# Fitting a minibinder to an ArsR family regulator

How does a small helical protein cover an oily surface that has charges scattered around it? The target, a bacterial ArsR family transcriptional regulator, offers leucines, isoleucines and aromatic rings alongside acidic and basic side chains. A partner has to suit both kinds of chemistry.

Target sequence: MRDLLIIFKALGDPNRIRILKILEVREMCVCEITEVLKISQPGVSKHLKILETAGLLGFRKEGLWVNYFLNFDSHNPYAKDILTQLKGWLNQDPEIARLKEEAKVVNRENLRAGTQDRSCSCASNDNKSLGGACVNPS

Starting binder: DLMEKVVKEVEEKDPELATELRKAIKTLGKLSPKDQNKFLKLMLKLFKRYLKYKKKKKKKRKKKKKKRKN

Modelled complex:
């Protein structure tokens, strides 16, 4: 298996890089990342799976939510180096700075209250035996 | 220039890796041209470490094979 190859594949999309920079603020669930990034939630879920598979992200349950975090203790030996160096990059980019500010204020509890049409399905009960990223229902 | 030199060096050892490196560099360059050279330097450093690790694994397998056959 090529641990370096999978890292380069994961970095080949600007939204995946944006997700990594957003998560420097704090761990977040899919719905919070979706609100900040303003792309489709299925698209975000796919990006998170790619990043998690590369070892750049981990996830953990917090109550009914699944939170994603930057995985500095990854089994992929290259992931820590990438995540560490990324902290010093893109910080002068106006779009990244704005996304990080939005990430500071986004709250999944307010998203549910403010958007009755949007379902945050990070807390699905059907995957107890299958670990994995949050997925949207089809 | 520097991007093409780095990618060509990687391509000689691993064409698939070079293809994905080029995509990653292009993506980062669109977001931050200033950080592109920093990214290239990091990727070359990681690639050289990957080659060292690959060498050590090959050497370790050879050594283990010798002991078992002797």
């Amino acid at each position: 298996m090529r641990d370096l190859l999978i890292i380069f594949k994961a970095l080949g999309d600007p939204n995946r890089i944006r997700i990594l920079k957003i998560l420097e603020v704090r761990e977040m669930c899919v719905c919070e990342i979706t609100e900040v990034l303003k792309i489709s939630q299925p698209g975000v879920s796919k990006h998170l799976k790619i990043l998690e598979t590369a070892g750049l992200l981990g996830f953990r349950k917090e109550g009914l939510w699944v939170n994603y975090f930057l995985n500095f203790d990854s089994h992929n030996p290259y992931a820590k180096d990438i995540l560490t160096q990324l902290k010093g990059w893109l910080n002068q980019d106006p779009e990244i700075a704005r996304l990080k500010e939005e990430a500071k204020v986004v709250n999944r509890e307010n998203l549910r209250a403010g958007t009755q049409d949007r379902s945050c399905s990070c807390a699905s009960n059907d995957n107890k035996s299958l670990g994995g990223a949050c997925v949207n229902p089809s | 220039d520097l991007m093409e030199k780095v990618v060509k060096e990687v391509e000689e050892k691993d064409p698939e890796l070079a293809t994905e490196l080029r995509k990653a560099i292009k993506t980062l360059g669109k977001l931050s041209p200033k950080d592109q050279n920093k990214f290239l330097k990091l990727m070359l450093k990681l690639f050289k470490r990957y080659l060292k690790y690959k060498k050590k694994k090959k050497k370790k397998r050879k050594k283990k094979k010798k002991k078992r056959k002797n």

All structures here are predicted, and every verdict on binding is computed from them rather than measured. Each variant is compared with the template, the best design so far.

## Helix 2 and the neighboring loops

What does D14W/E20Q/A24G do? Binder D14 forms a salt bridge with target R2, E20 lies against target L5, F8 and K9, and A24 meets target L11. The variant ranks worse. W14 trades the bridge for contact with L5, Q20 loses L5, and G24 only grazes L11 and G12. Binder L31 also leaves target P14 and I17, so looser packing along helix 2 may be responsible.

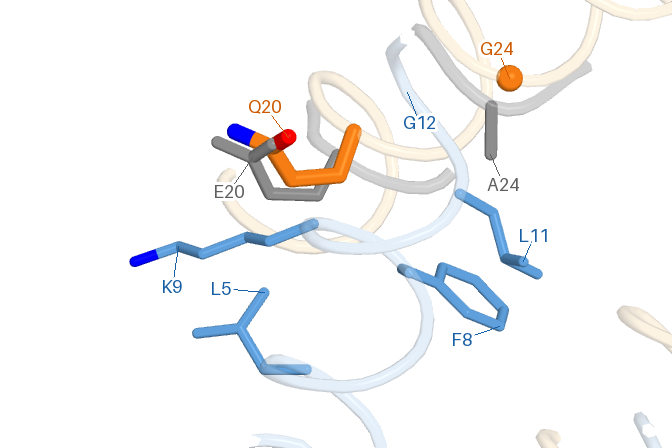
E20Q and A24G near target F8, K9 and L11, with old side chains gray, new ones orange and target residues blue. Throughout, dashed lines are the polar contacts of just the one model drawn; the description keeps to bonds found in a majority of the models.

How about D14R/L31H, replacing that same aspartate and the leucine resting on target P14 and I17? It scores below the template. R14 touches target M1, and binder E16 loses its own bridge to R2. H31 turns to target L90 and D93, hydrogen bonding with the latter, which may be poor compensation for leaving a nonpolar patch.

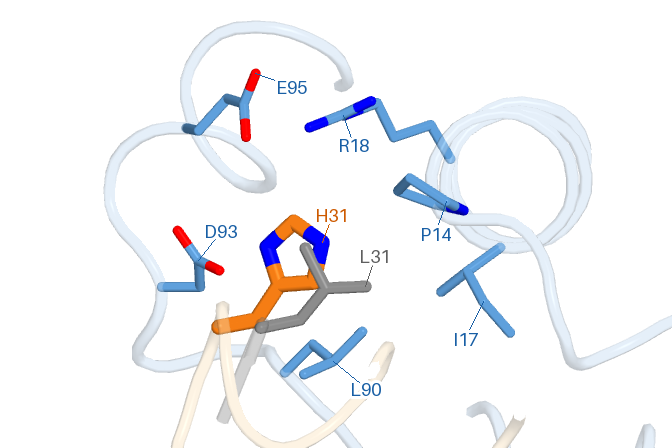
L31H among target P14, I17, L90 and D93.

Does K23Q matter, when the lysine only brushes target G12? The swap is predicted to be tolerated, but is not kept. Glutamine sits more closely against G12, apparently too peripheral a contact to register.

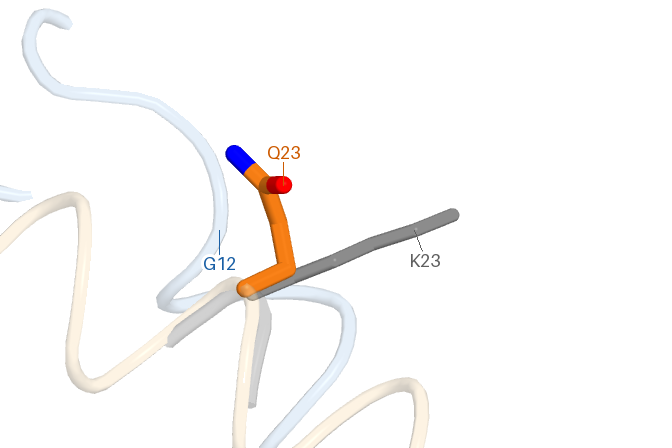
K23Q beside target G12.

What happens with D14E/D35N? D14 pairs with target R2, while D35 touches target W89 and hydrogen bonds to the backbone of L90. The ranking hardly moves, and the template stays. N35 keeps only W89, both D14's and E16's bridges to R2 disappear, and binder R49 gains a hydrogen bond to the target P77 backbone. The lost polar links seem dispensable, or at least replaceable.

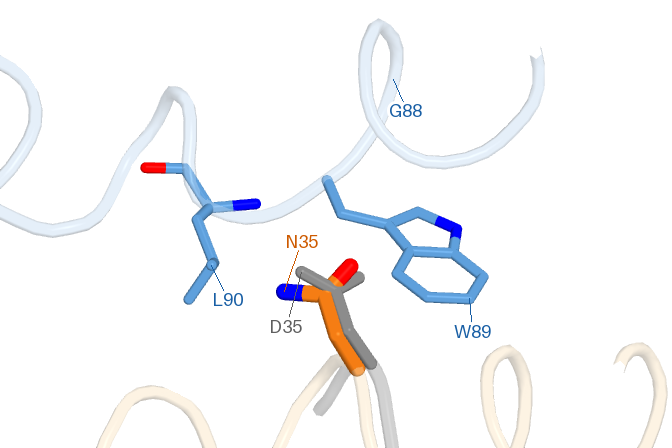
D35N near target G88, W89 and L90.

Where does E20A/L21F land, given that both original residues touch target F8 and E20 also reaches L5 and K9? It scores level with the template and is not adopted. A20 and F21 both contact F8, and binder K23 settles against target G12. There seems to be room for a ring at 21, without a clear reward.

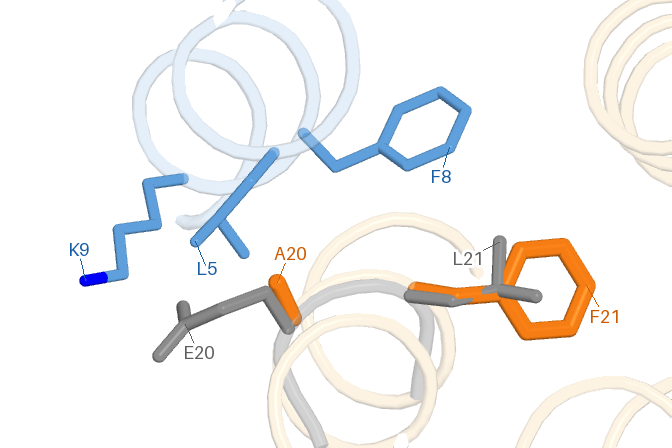
E20A and L21F with target L5, F8 and K9.

## Both helices and the surface around target W89

What follows from L17I/L31T/R49W? L17 nestles against target L4, L5 and F8, L31 covers P14 and I17, and R49 pairs with target D81. The combination is predicted to be severely damaging. No reliable binding arrangement emerges, so new contacts cannot be read. Two β-branched residues, which helices generally disfavor, and a lost charge pair are all suspects.

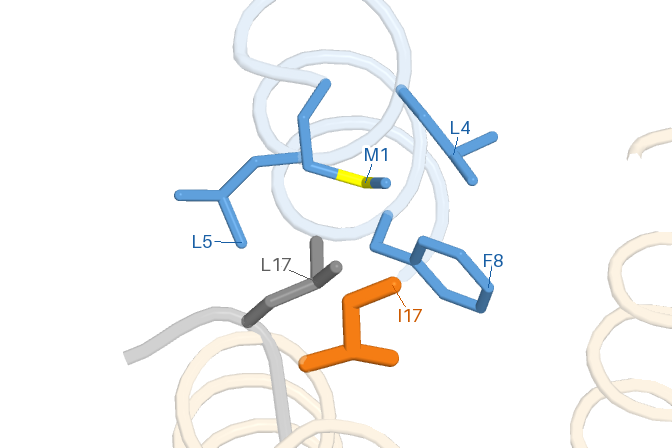
L17I with target M1, L4, L5 and F8.

And A24F/D35E/L46G? A24 faces target L11, D35 meets W89 and L90, and L46 reaches target L4, Y78, D81 and I82. This variant ranks far worse, and its placement on the target is uncertain. Phenylalanine may crowd the alanine's space, while glycine removes a well-surrounded side chain and could weaken helix 3.

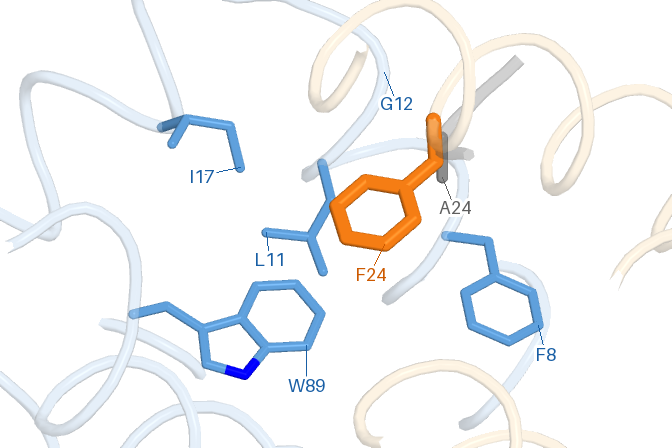
A24F among target F8, L11, G12, I17 and W89.

How does D35N/F39L fare, altering the aspartate beside target W89 and L90 and the ring that spans target L11 and W89? It scores below the template. N35 now only skims its neighbors, and L39 keeps W89 but loses L11. Since D35N appeared earlier in a neutral variant, the smaller side chain at 39 is the likelier cause.

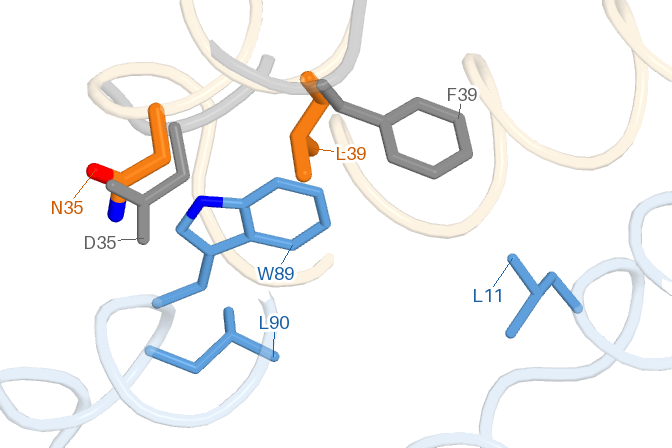
D35N and F39L near target L11, W89 and L90.

What about L28M alone, at a leucine lying against target W89 and L90? It ranks better and becomes the template. Methionine has the same partners, so the contacts do not explain the gain, though its flexible, unbranched chain may fit them more snugly.

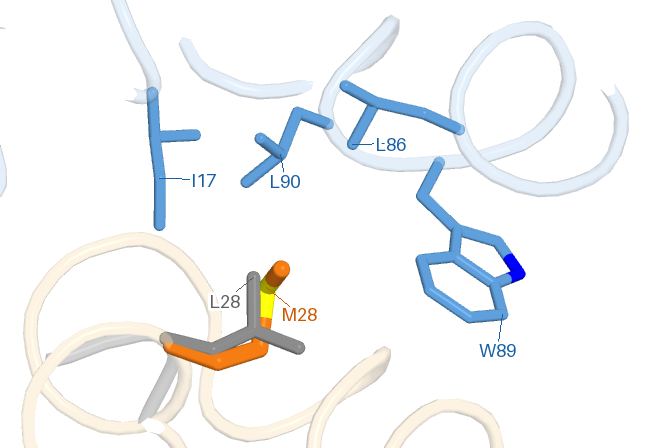
L28M among target I17, L86, W89 and L90.

What comes of A24K/M28I/L42I? A24 meets target L11, M28 touches W89 and L90, and L42 lies across target I82, Q85 and W89. The result scores far below the template, with no dependable model of the complex. Lysine puts length and charge against a nonpolar spot, and the isoleucines add branching near the backbone; any of these could spoil the fit.

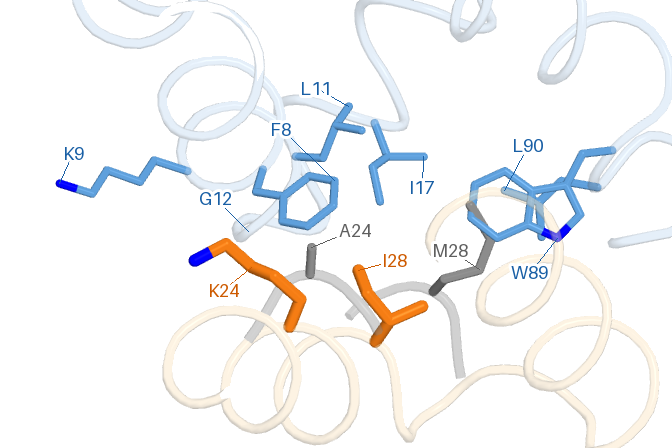
M28I and A24K near target L11, G12, W89 and L90.

What does E20A do by itself, shortening the glutamate that lies along target L5, F8 and K9? It is predicted to be tolerated, leaving the template unchanged. Alanine still reaches F8 and K9, and binder E16 forms a salt bridge with K9, suggesting that the acid at 20 is optional.

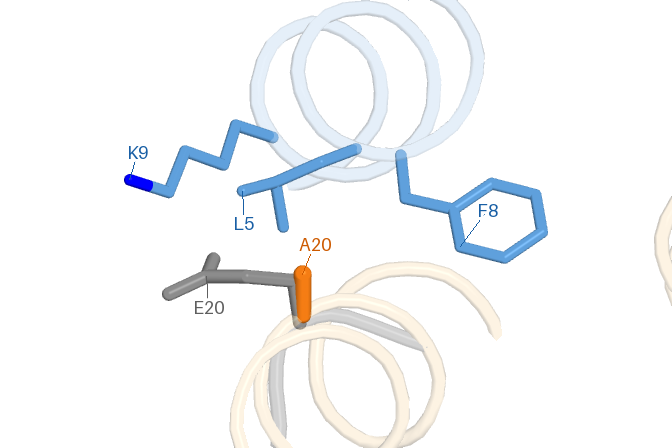
E20A beside target L5, F8 and K9.

## Helix 3 and its junction with helix 2

How does K38R/Y50W compare? K38 rests on target W89, and in the current template Y50 touches target M1 and L4. The pair is predicted to be advantageous, and both swaps carry forward. R38 stays on W89, while W50 contacts L4 and Y78. The broader indole may bridge those two better, and arginine's flat guanidinium can suit an aromatic neighbor, but their contributions cannot be separated.

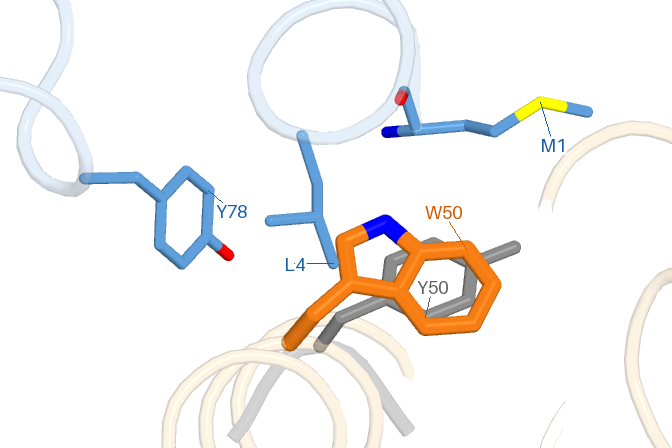
Y50W with target M1, L4 and Y78.

What is the effect of L21V/L31E/R38K, whose original residues touch target F8, the P14/I17 patch and W89, respectively? The variant ranks far worse and cannot be placed with confidence. Lysine at 38 served in earlier templates, so suspicion falls more on the shorter valine and on a carboxylate facing a nonpolar patch.

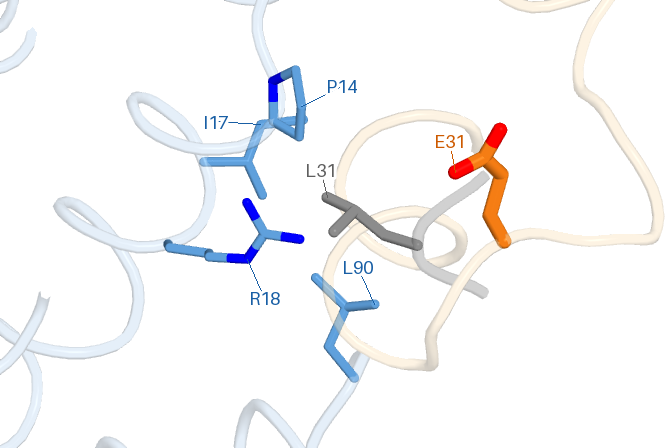
L31E near target P14, I17, R18 and L90, with the variant superimposed on the earlier design's pose.

Where does D35F/M43L/K58R fall? D35 touches target W89 and hydrogen bonds to L90's backbone, M43 contacts target F8 and I82, and K58 has no lasting partner on the target. It scores above the template and replaces it. F35 lies against W89 and L90, L43 keeps only F8, and R58 still makes no stable contact. Covering nonpolar surface with a ring plausibly outweighs the lost hydrogen bond, although no variant tests D35F alone.

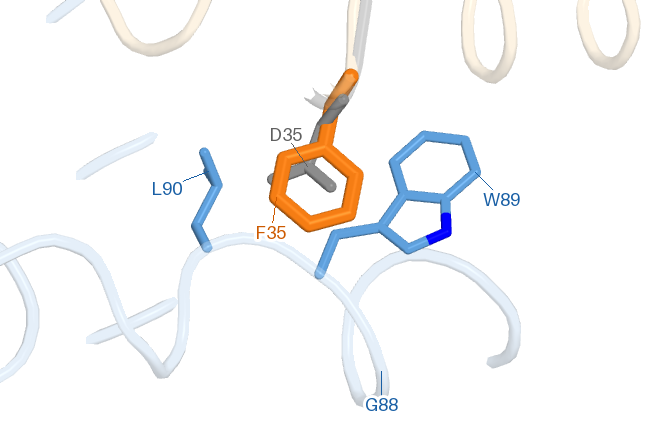
D35F near target G88, W89 and L90.

What does L31F do to the leucine's seat on target P14 and I17? This single swap is predicted to be strongly damaging. The ring keeps both partners and adds target R18, and binder Y53 reaches target M1, but binder M28 loses W89. The extra bulk may shift the binder away from a more valuable contact.

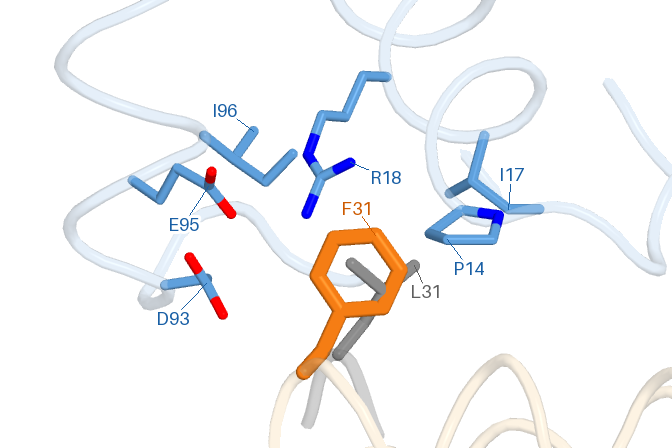
L31F among target P14, I17, R18 and D93.

How does E11A/Q36G/F39M turn out? Binder E11 and Q36 make no consistent contact with the target, whereas F39 spans target L11 and W89. The variant scores far below the template. M39 retains both partners, so the contacts leave the drop unexplained. Methionine may fill the space less well than a ring, or glycine may destabilize helix 3.

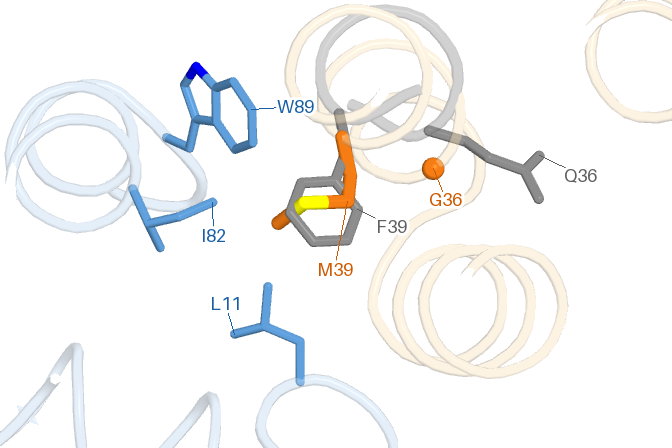
F39M and Q36G with target L11, I82 and W89.

## The interface as a whole

The best design carries L28M/D35F/K38R/M43L/Y50W/K58R. It ranks far better than the start, and its interface is predicted with confidence.

Its sequence: DLMEKVVKEVEEKDPELATELRKAIKTMGKLSPKFQNRFLKLLLKLFKRWLKYKKKKRKKRKKKKKKRKN

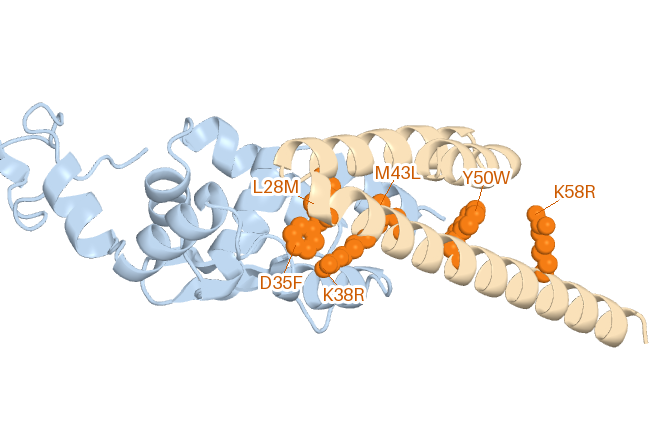
The whole final complex, with the target pale blue, the binder pale orange and side chains that differ from the start as orange spheres.

So what does this target want? The predictions favor broad nonpolar coverage from two helices. Around target W89 and L90, they favor methionine at binder position 28, supported by phenylalanines at 35 and 39, R38 and L42. Binder leucines 17, 21 and 43 surround target F8, while L46 and W50 cover target L4 and Y78.

Elsewhere, fit appears to matter more than size. The favored residues are leucine at 31, against target P14 and I17, and a small alanine at 24, against target L11. The remaining polar links join binder T27 to the target G12 backbone, E16 to K9 and R49 to D81, though none is tested alone. Binder positions 20 and 23 allow some variation.

The clearest thing to avoid is phenylalanine at 31. With less certainty, because the swaps came in groups, the predictions also disfavor polar residues at 31, giving up the ring at 39, bulk at 24, and putting glycine or β-branched residues into the contacting helices.